Engineer: The target is a nuclear transport factor 2 family protein from Acetobacteraceae.

Target sequence: MASRDLTEATRARVHALYADYVRGDMAAVMGCMAEGIAWHSLGNHDAPWSGRWLGKQGVADYFAAVGRVCAVTGWEIERVIADGEWATVLGTLRVRFHADGSETTYAKVDILHLADGMLVEFREFYDTATMLRDLGRVNTASSDRATP

Starting binder: SIAMIKKDKKTIVDALEKGKMSDEIKQFLKYLIYGIALEAKNAKDPKEKKELLKLLKEFKAYNKEANQ

Structure prediction before any mutation:
Amino acid sequence: MASRDLTEATRARVHALYADYVRGDMAAVMGCMAEGIAWHSLGNHDAPWSGRWLGKQGVADYFAAVGRVCAVTGWEIERVIADGEWATVLGTLRVRFHADGSETTYAKVDILHLADGMLVEFREFYDTATMLRDLGRVNTASSDRATP
Amino acid sequence: SIAMIKKDKKTIVDALEKGKMSDEIKQFLKYLIYGIALEAKNAKDPKEKKELLKLLKEFKAYNKEANQ
């Protein structure tokens, strides 16, 4: 595949992956994951989805950890910067917290490496300071309401 | 893990019983089913595998009920 064609294939695959994710097509999302995928959510060790998640099982556990706390209600892509097998996605994640129903957004940068059309590495960077503040708020509110 | 799956079961069953199966909780249930199926496929301990397959059957039934 010519280099320019590979870059456009990567860009198209990334757009499709994020669309699948937003509409909740779990089979399509997991179908993009390589068996040996490395999934990184670093710099936020207090969040239950923080750390490194290895393999398809690791990614499934990551999504379950997120799903226990909030629903993803949107992922607005501002820009996809693709070069060969690599892409960086800039944009905004929208979530709704289960505990109090509040909705908020986080600025995000995701870094993706696709080999043979499969995601072999994923790294997310987002506004972890705001997320940790929000996690502190919703955990306190949930605990207070559960204990009369 | 099986312990975590059992905690998730309580969340799903509670939502079903209260009629609070939002689209968001239905989405979470789909993630759980995929994860349990994969964990069962990869389990090496026969007792653990059997329990995971039982849980998988239960969660699939919750999903069927939620979409009725």

Analyst: Every structure and outcome here is a computer prediction, not a laboratory measurement.

Engineer: In the binder's second helix, E39 makes a backbone hydrogen bond to target Q57. Is weaker binding predicted with E39A?

Analyst: No, better binding is predicted, and this mutant becomes the baseline. Alanine keeps the bond, which needs no particular side chain. The contacts don't explain the gain, though alanine does favor helices.

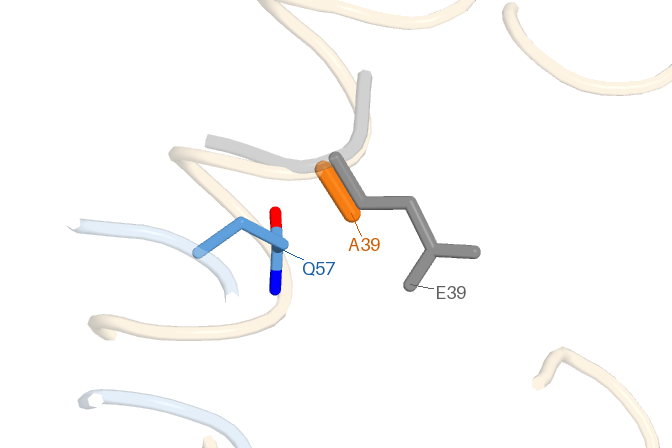
E39A beside target Q57, with the old side chain gray, the new one orange and target residues blue. Only one of the repeated predictions is pictured each time, with dashes for its possible hydrogen bonds; the text goes by what most predictions agree on, which may be fewer bonds.

Engineer: Binder F28, in the same helix, rests against target A64, G67 and R68. Does F28R strengthen predicted binding?

Analyst: No, predicted binding weakens sharply, and the binder cannot be placed reliably. Glycine and alanine leave a shallow surface suited to a flat ring, and arginine probably also repels R68.

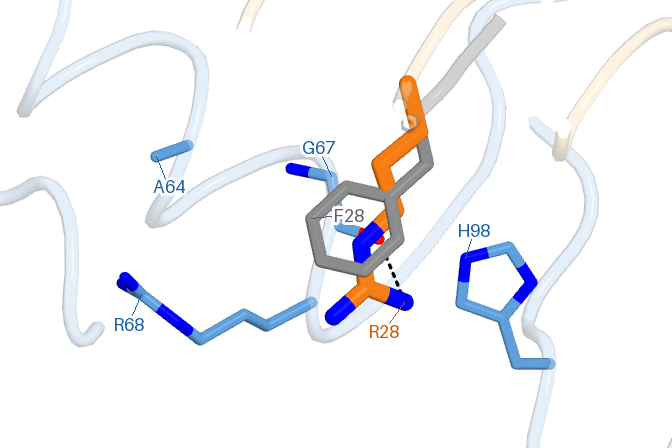
F28R with target A64, G67, R68 and H98.

Engineer: Binder L32, one turn along, only grazes target A64. How does L32D affect computed affinity?

Analyst: Predicted affinity drops steeply, with no dependable bound structure. So marginal a contact hardly explains that; perhaps leucine supports the binder's own fold, where a charge would be costly.

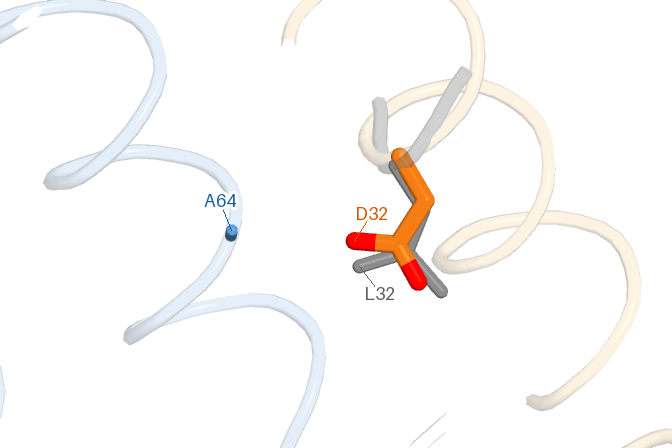
L32D near target A64.

Engineer: Further along, binder L38 lies against target K56 and Q57. Should we expect L38V to improve things?

Analyst: No, expect a decline. Valine touches both residues, but being shorter, it may cover their nonpolar stems less well.

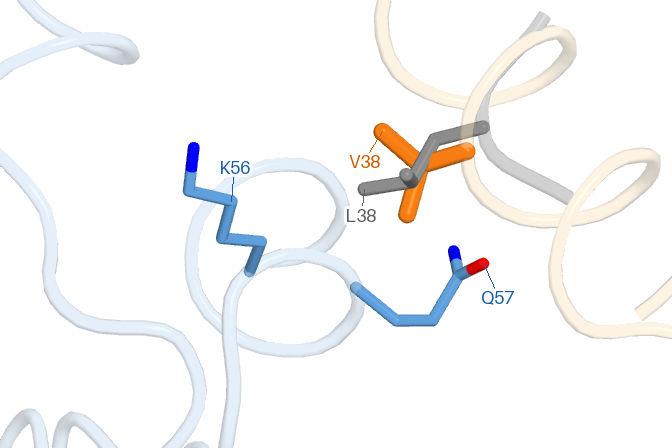
L38V with target K56 and Q57.

Engineer: In that helix, binder K30 has no lasting target contact, while Y34 meets target M26, A27 and M30. What follows from K30E/Y34R?

Analyst: Greatly reduced predicted binding, and an uncertain placement. Arginine plausibly suits that greasy patch poorly, but the charge reversal at 30 could also contribute.

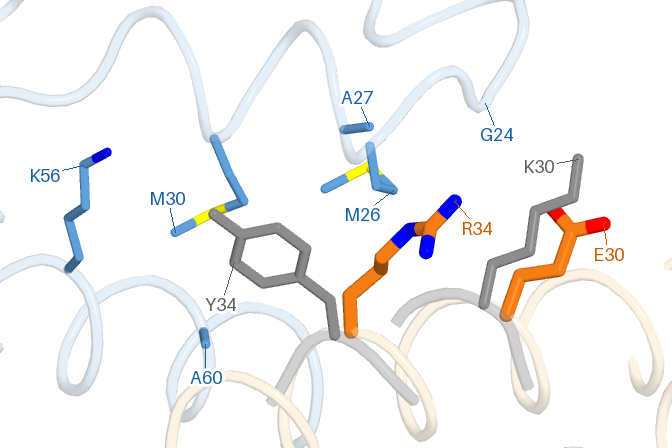
K30E/Y34R with target residues including M26, A27 and M30.

Engineer: Back to binder L38, against target K56 and Q57. Is L38N expected to keep, gain or lose binding?

Analyst: It is expected to lose binding, and no trustworthy arrangement emerges. Like valine, asparagine offers less nonpolar reach, which may matter even beside polar residues.

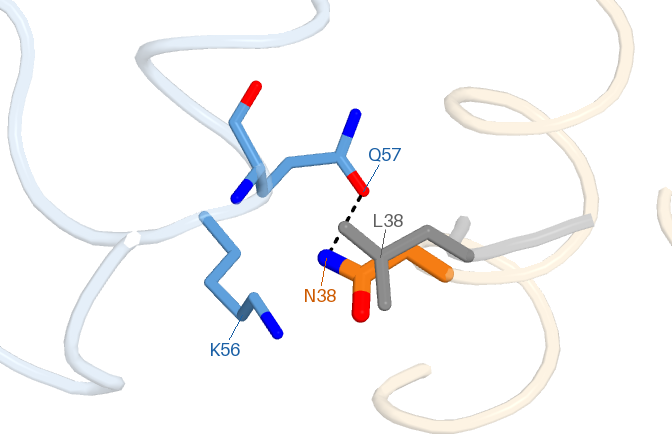
L38N with target K56 and Q57.

Engineer: Is F28V, replacing the binder's ring over target A64, G67 and R68, predicted to bind less well?

Analyst: Yes, far weaker binding is predicted, with the binder's position unresolved. Being hydrophobic seems insufficient; valine probably cannot span this surface.

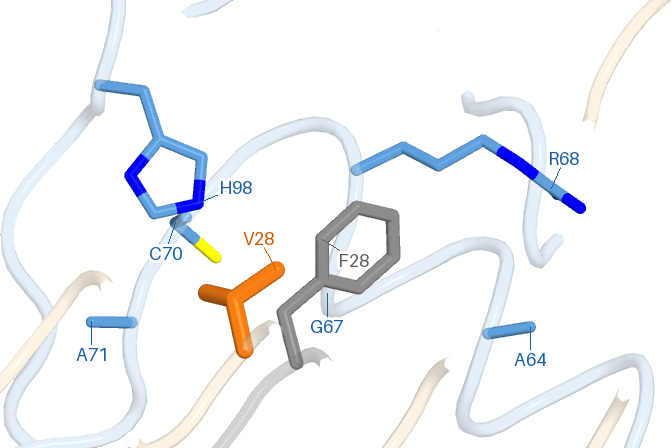
F28V with target residues including A64, G67 and R68.

Engineer: Binder E24, early in the second helix, touches target A71 and forms a salt bridge with R96. Does E24D strengthen modelled binding?

Analyst: Yes, predicted binding is much stronger, so this becomes the baseline. Aspartate keeps both interactions and now also nestles against R96, while binder Q27 gains contact with A71. The shorter acid may draw the helix closer to these target strands.

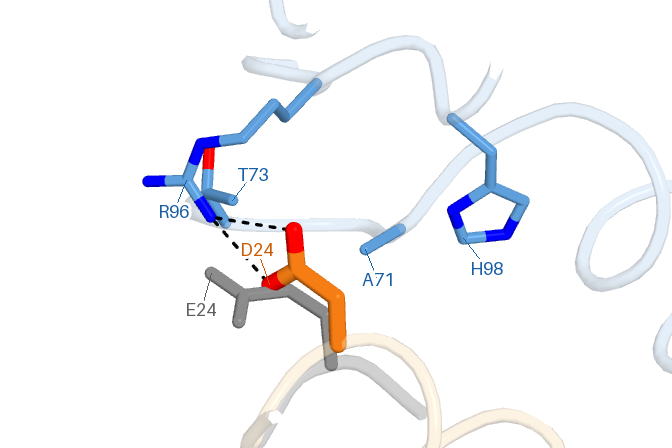
E24D with target A71, T73, R96 and H98.

Engineer: Binder A3, at the start of the first helix, has no regular target partner. What does A3P do to computed affinity?

Analyst: Nothing discernible is predicted, so the baseline stays. Proline makes no steady contact either, although binder Q27 picks up target V72. A helix's first turn often tolerates proline.

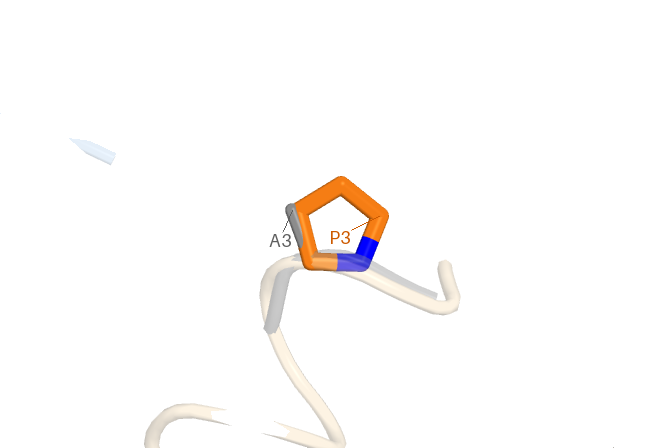
A3P, with no target residue close enough to show.

Engineer: Binder F28 now contacts target G67 and R68, and L38 still meets K56 and Q57. Should F28V/L38F help?

Analyst: No, expect a steep decline, without a credible bound structure. F28V was already very damaging in an earlier prediction, so this says little about phenylalanine at 38.

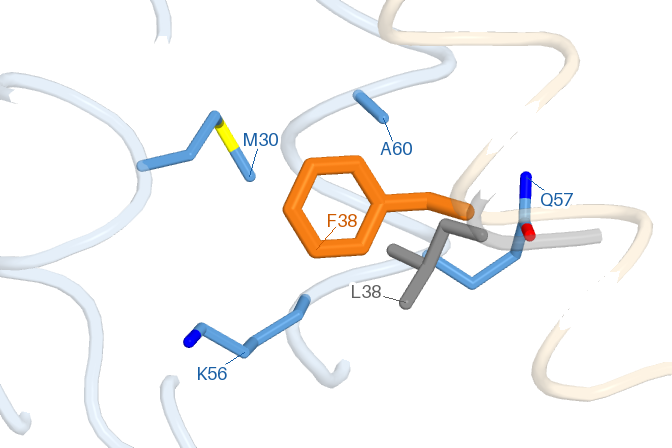
The L38F substitution with target M30, K56, Q57 and A60.

Engineer: Binder A15, in the first helix, makes no consistent target contact. What is the consequence of A15L?

Analyst: Reduced predicted binding. Leucine doesn't engage the target either, so contacts offer no explanation; its bulk might disturb the binder's own packing.

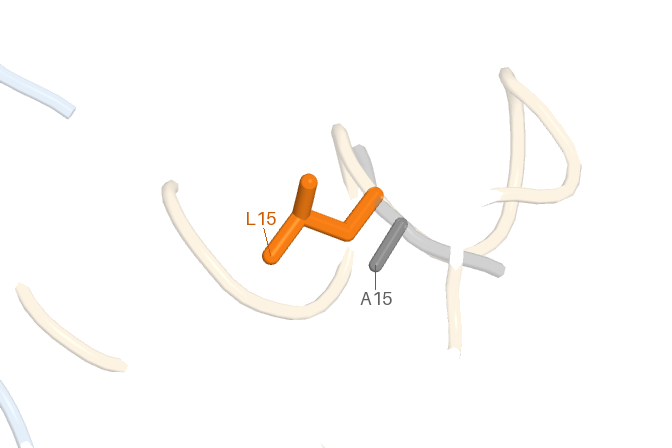
A15L, with no target residue near enough to draw.

Engineer: Binder D8, also in the first helix, forms a salt bridge with target R68. Is D8A expected to keep, gain or lose binding?

Analyst: It is expected to lose a great deal. Alanine touches R68 but cannot pair with its charge. Binder M4 moves from R68 to target D61 and A65, and the backbone of binder S1 bonds to D61. Binder Q27 loses target A71 and its hydrogen bond to the V72 backbone. The salt bridge seems to hold the binder in position.

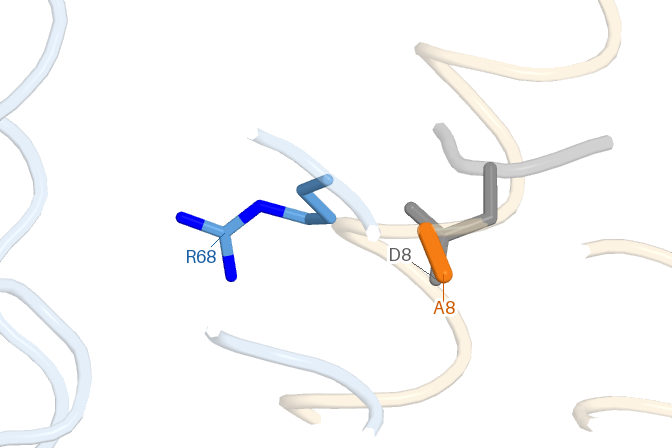
D8A beside target R68.

Engineer: The binder's F28 ring contacts target G67 and R68. Is weaker binding expected from F28Q?

Analyst: Yes, weaker binding is expected. Glutamine keeps G67 but loses R68, suggesting that the ring's broad face helps cover both.

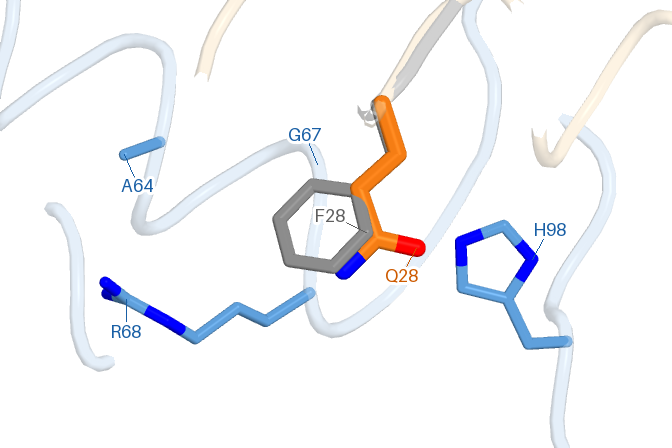
F28Q with target A64, G67, R68 and H98.

Engineer: Binder Y31, midway along the second helix, sits against target M26, F63 and G67. Does Y31L strengthen predicted binding?

Analyst: No, predicted binding weakens. Leucine keeps M26 and F63 but misses G67, and binder Q27 again loses target A71 and its bond to V72. The larger ring probably seats the helix better.

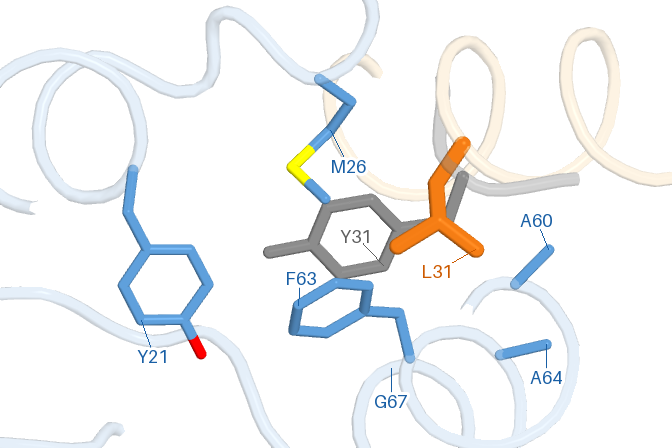
Y31L with target residues including M26, F63 and G67.

Engineer: Binder M4, in the first helix, leans on target R68, and Y34 now touches just target M30. How does M4Q/Y34V affect modelled affinity?

Analyst: Predicted affinity increases, and both substitutions enter the baseline. Q4 keeps R68, while V34 meets M26 and M30. Binder Q27 gains packing with target V72, and binder Y31 now touches and hydrogen-bonds to target Y21. Compact valine may let the helix settle closer, but neither substitution can be credited alone.

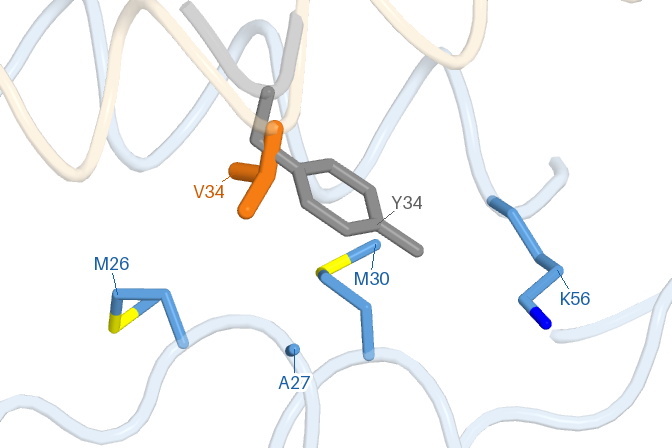
The Y34V substitution with target M26, A27, M30 and K56.

Engineer: With binder F28 still against target G67 and R68, should we expect improvement from F28Y?

Analyst: No, expect a decline. Tyrosine keeps both contacts, so they don't explain it. Its hydroxyl may be awkward to accommodate.

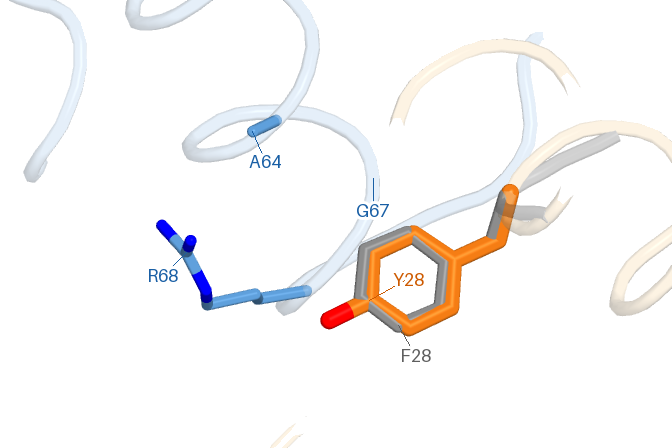
F28Y with target A64, G67 and R68.

Engineer: Binder D24 touches target A71 and pairs with R96, while K30 brushes target R23, G24 and M26. What follows from D24Y/K30A?

Analyst: Reduced predicted binding. Tyrosine contacts A71, R96 and H98 but forms no salt bridge, A30 only skims M26, and binder Q27 loses A71. The missing charge pair is a plausible cause, though K30A may share responsibility.

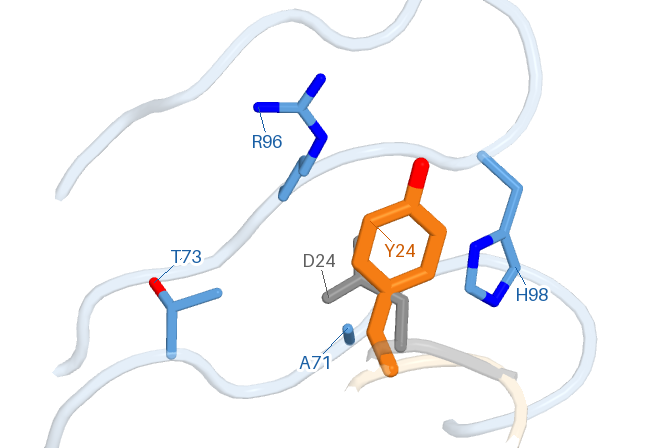
The D24Y substitution with target A71, T73, R96 and H98.

Engineer: Is D8W, at the binder's salt bridge to target R68, expected to keep, gain or lose binding?

Analyst: It is expected to lose heavily. Tryptophan scarcely reaches target A64 and R68. Binder Q4, Q27 and Y31 lose their packing with target R68, V72 and Y21, respectively. Small and large neutral replacements both suffer, which points to the charge.

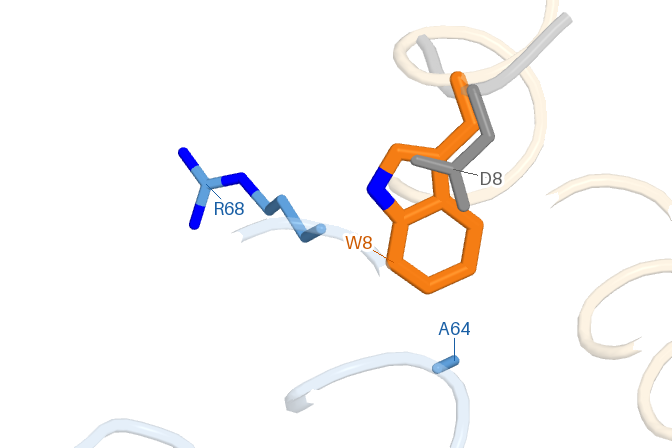
D8W with target A64 and R68.

Engineer: Binder D24 engages target A71 and R96, and V34 lies on target M26 and M30. Is D24S/V34D predicted to bind less well?

Analyst: Yes, far weaker binding is predicted. Serine only grazes A71, R96 and H98, aspartate hardly meets M26, A27 and M30, and binder Y31 loses target Y21 altogether. Removing a salt bridge and putting charge beside methionines could each hurt.

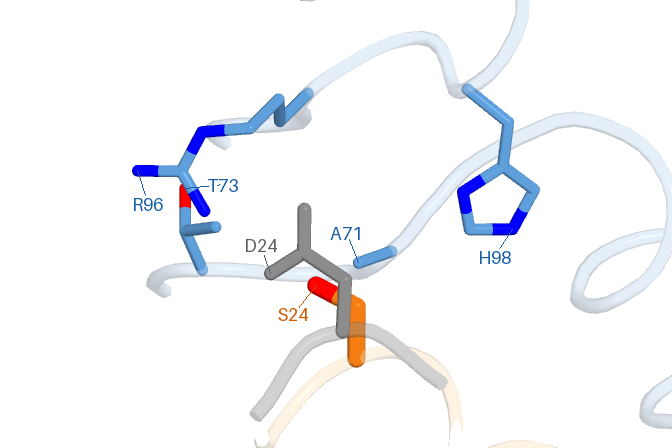
The D24S substitution with target A71, T73, R96 and H98.

Engineer: Which design is best overall?

Analyst: The one carrying M4Q/E24D/Y34V/E39A. It has a confidently modelled interface and is predicted to bind far better than the starting binder.

Final sequence: SIAQIKKDKKTIVDALEKGKMSDDIKQFLKYLIVGIALAAKNAKDPKEKKELLKLLKEFKAYNKEANQ

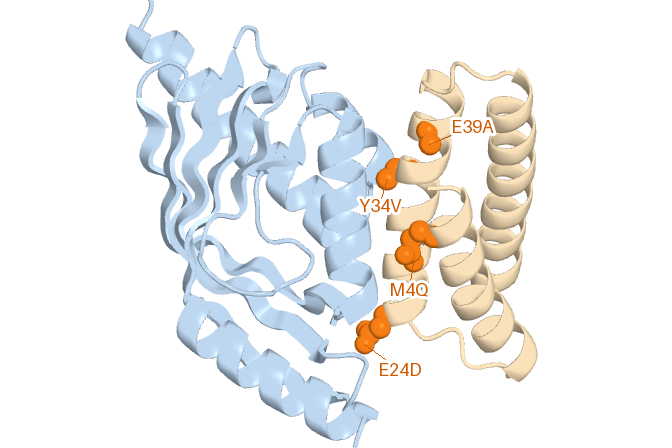
The final complex, with the target pale blue, the binder pale orange and side chains that differ from the start as orange spheres.

Engineer: What does this target want from a binder?

Analyst: The predictions favor two acids flanking a hydrophobic helix face. Binder D8 pairs with target R68, and D24 with R96, where aspartate outperforms glutamate. Between them, binder F28 covers target G67 and R68, preferred over every replacement tried. Binder Y31 meets target Y21, M26, F63 and G67, and leucine there fares worse.

Further along, the predictions favor binder L38 against target K56 and Q57, and alanine at 39, whose backbone bonds to Q57. Binder V34 on the target's methionines and Q4 beside R68 are supported only as a pair. Binder Q27, never substituted, bonds to the target's V72 backbone and loses contacts in several mutants predicted to be weaker.

The predictions argue against removing either acid, shortening L38, enlarging A15, or placing charge at binder 28, 32 or, less certainly, 34.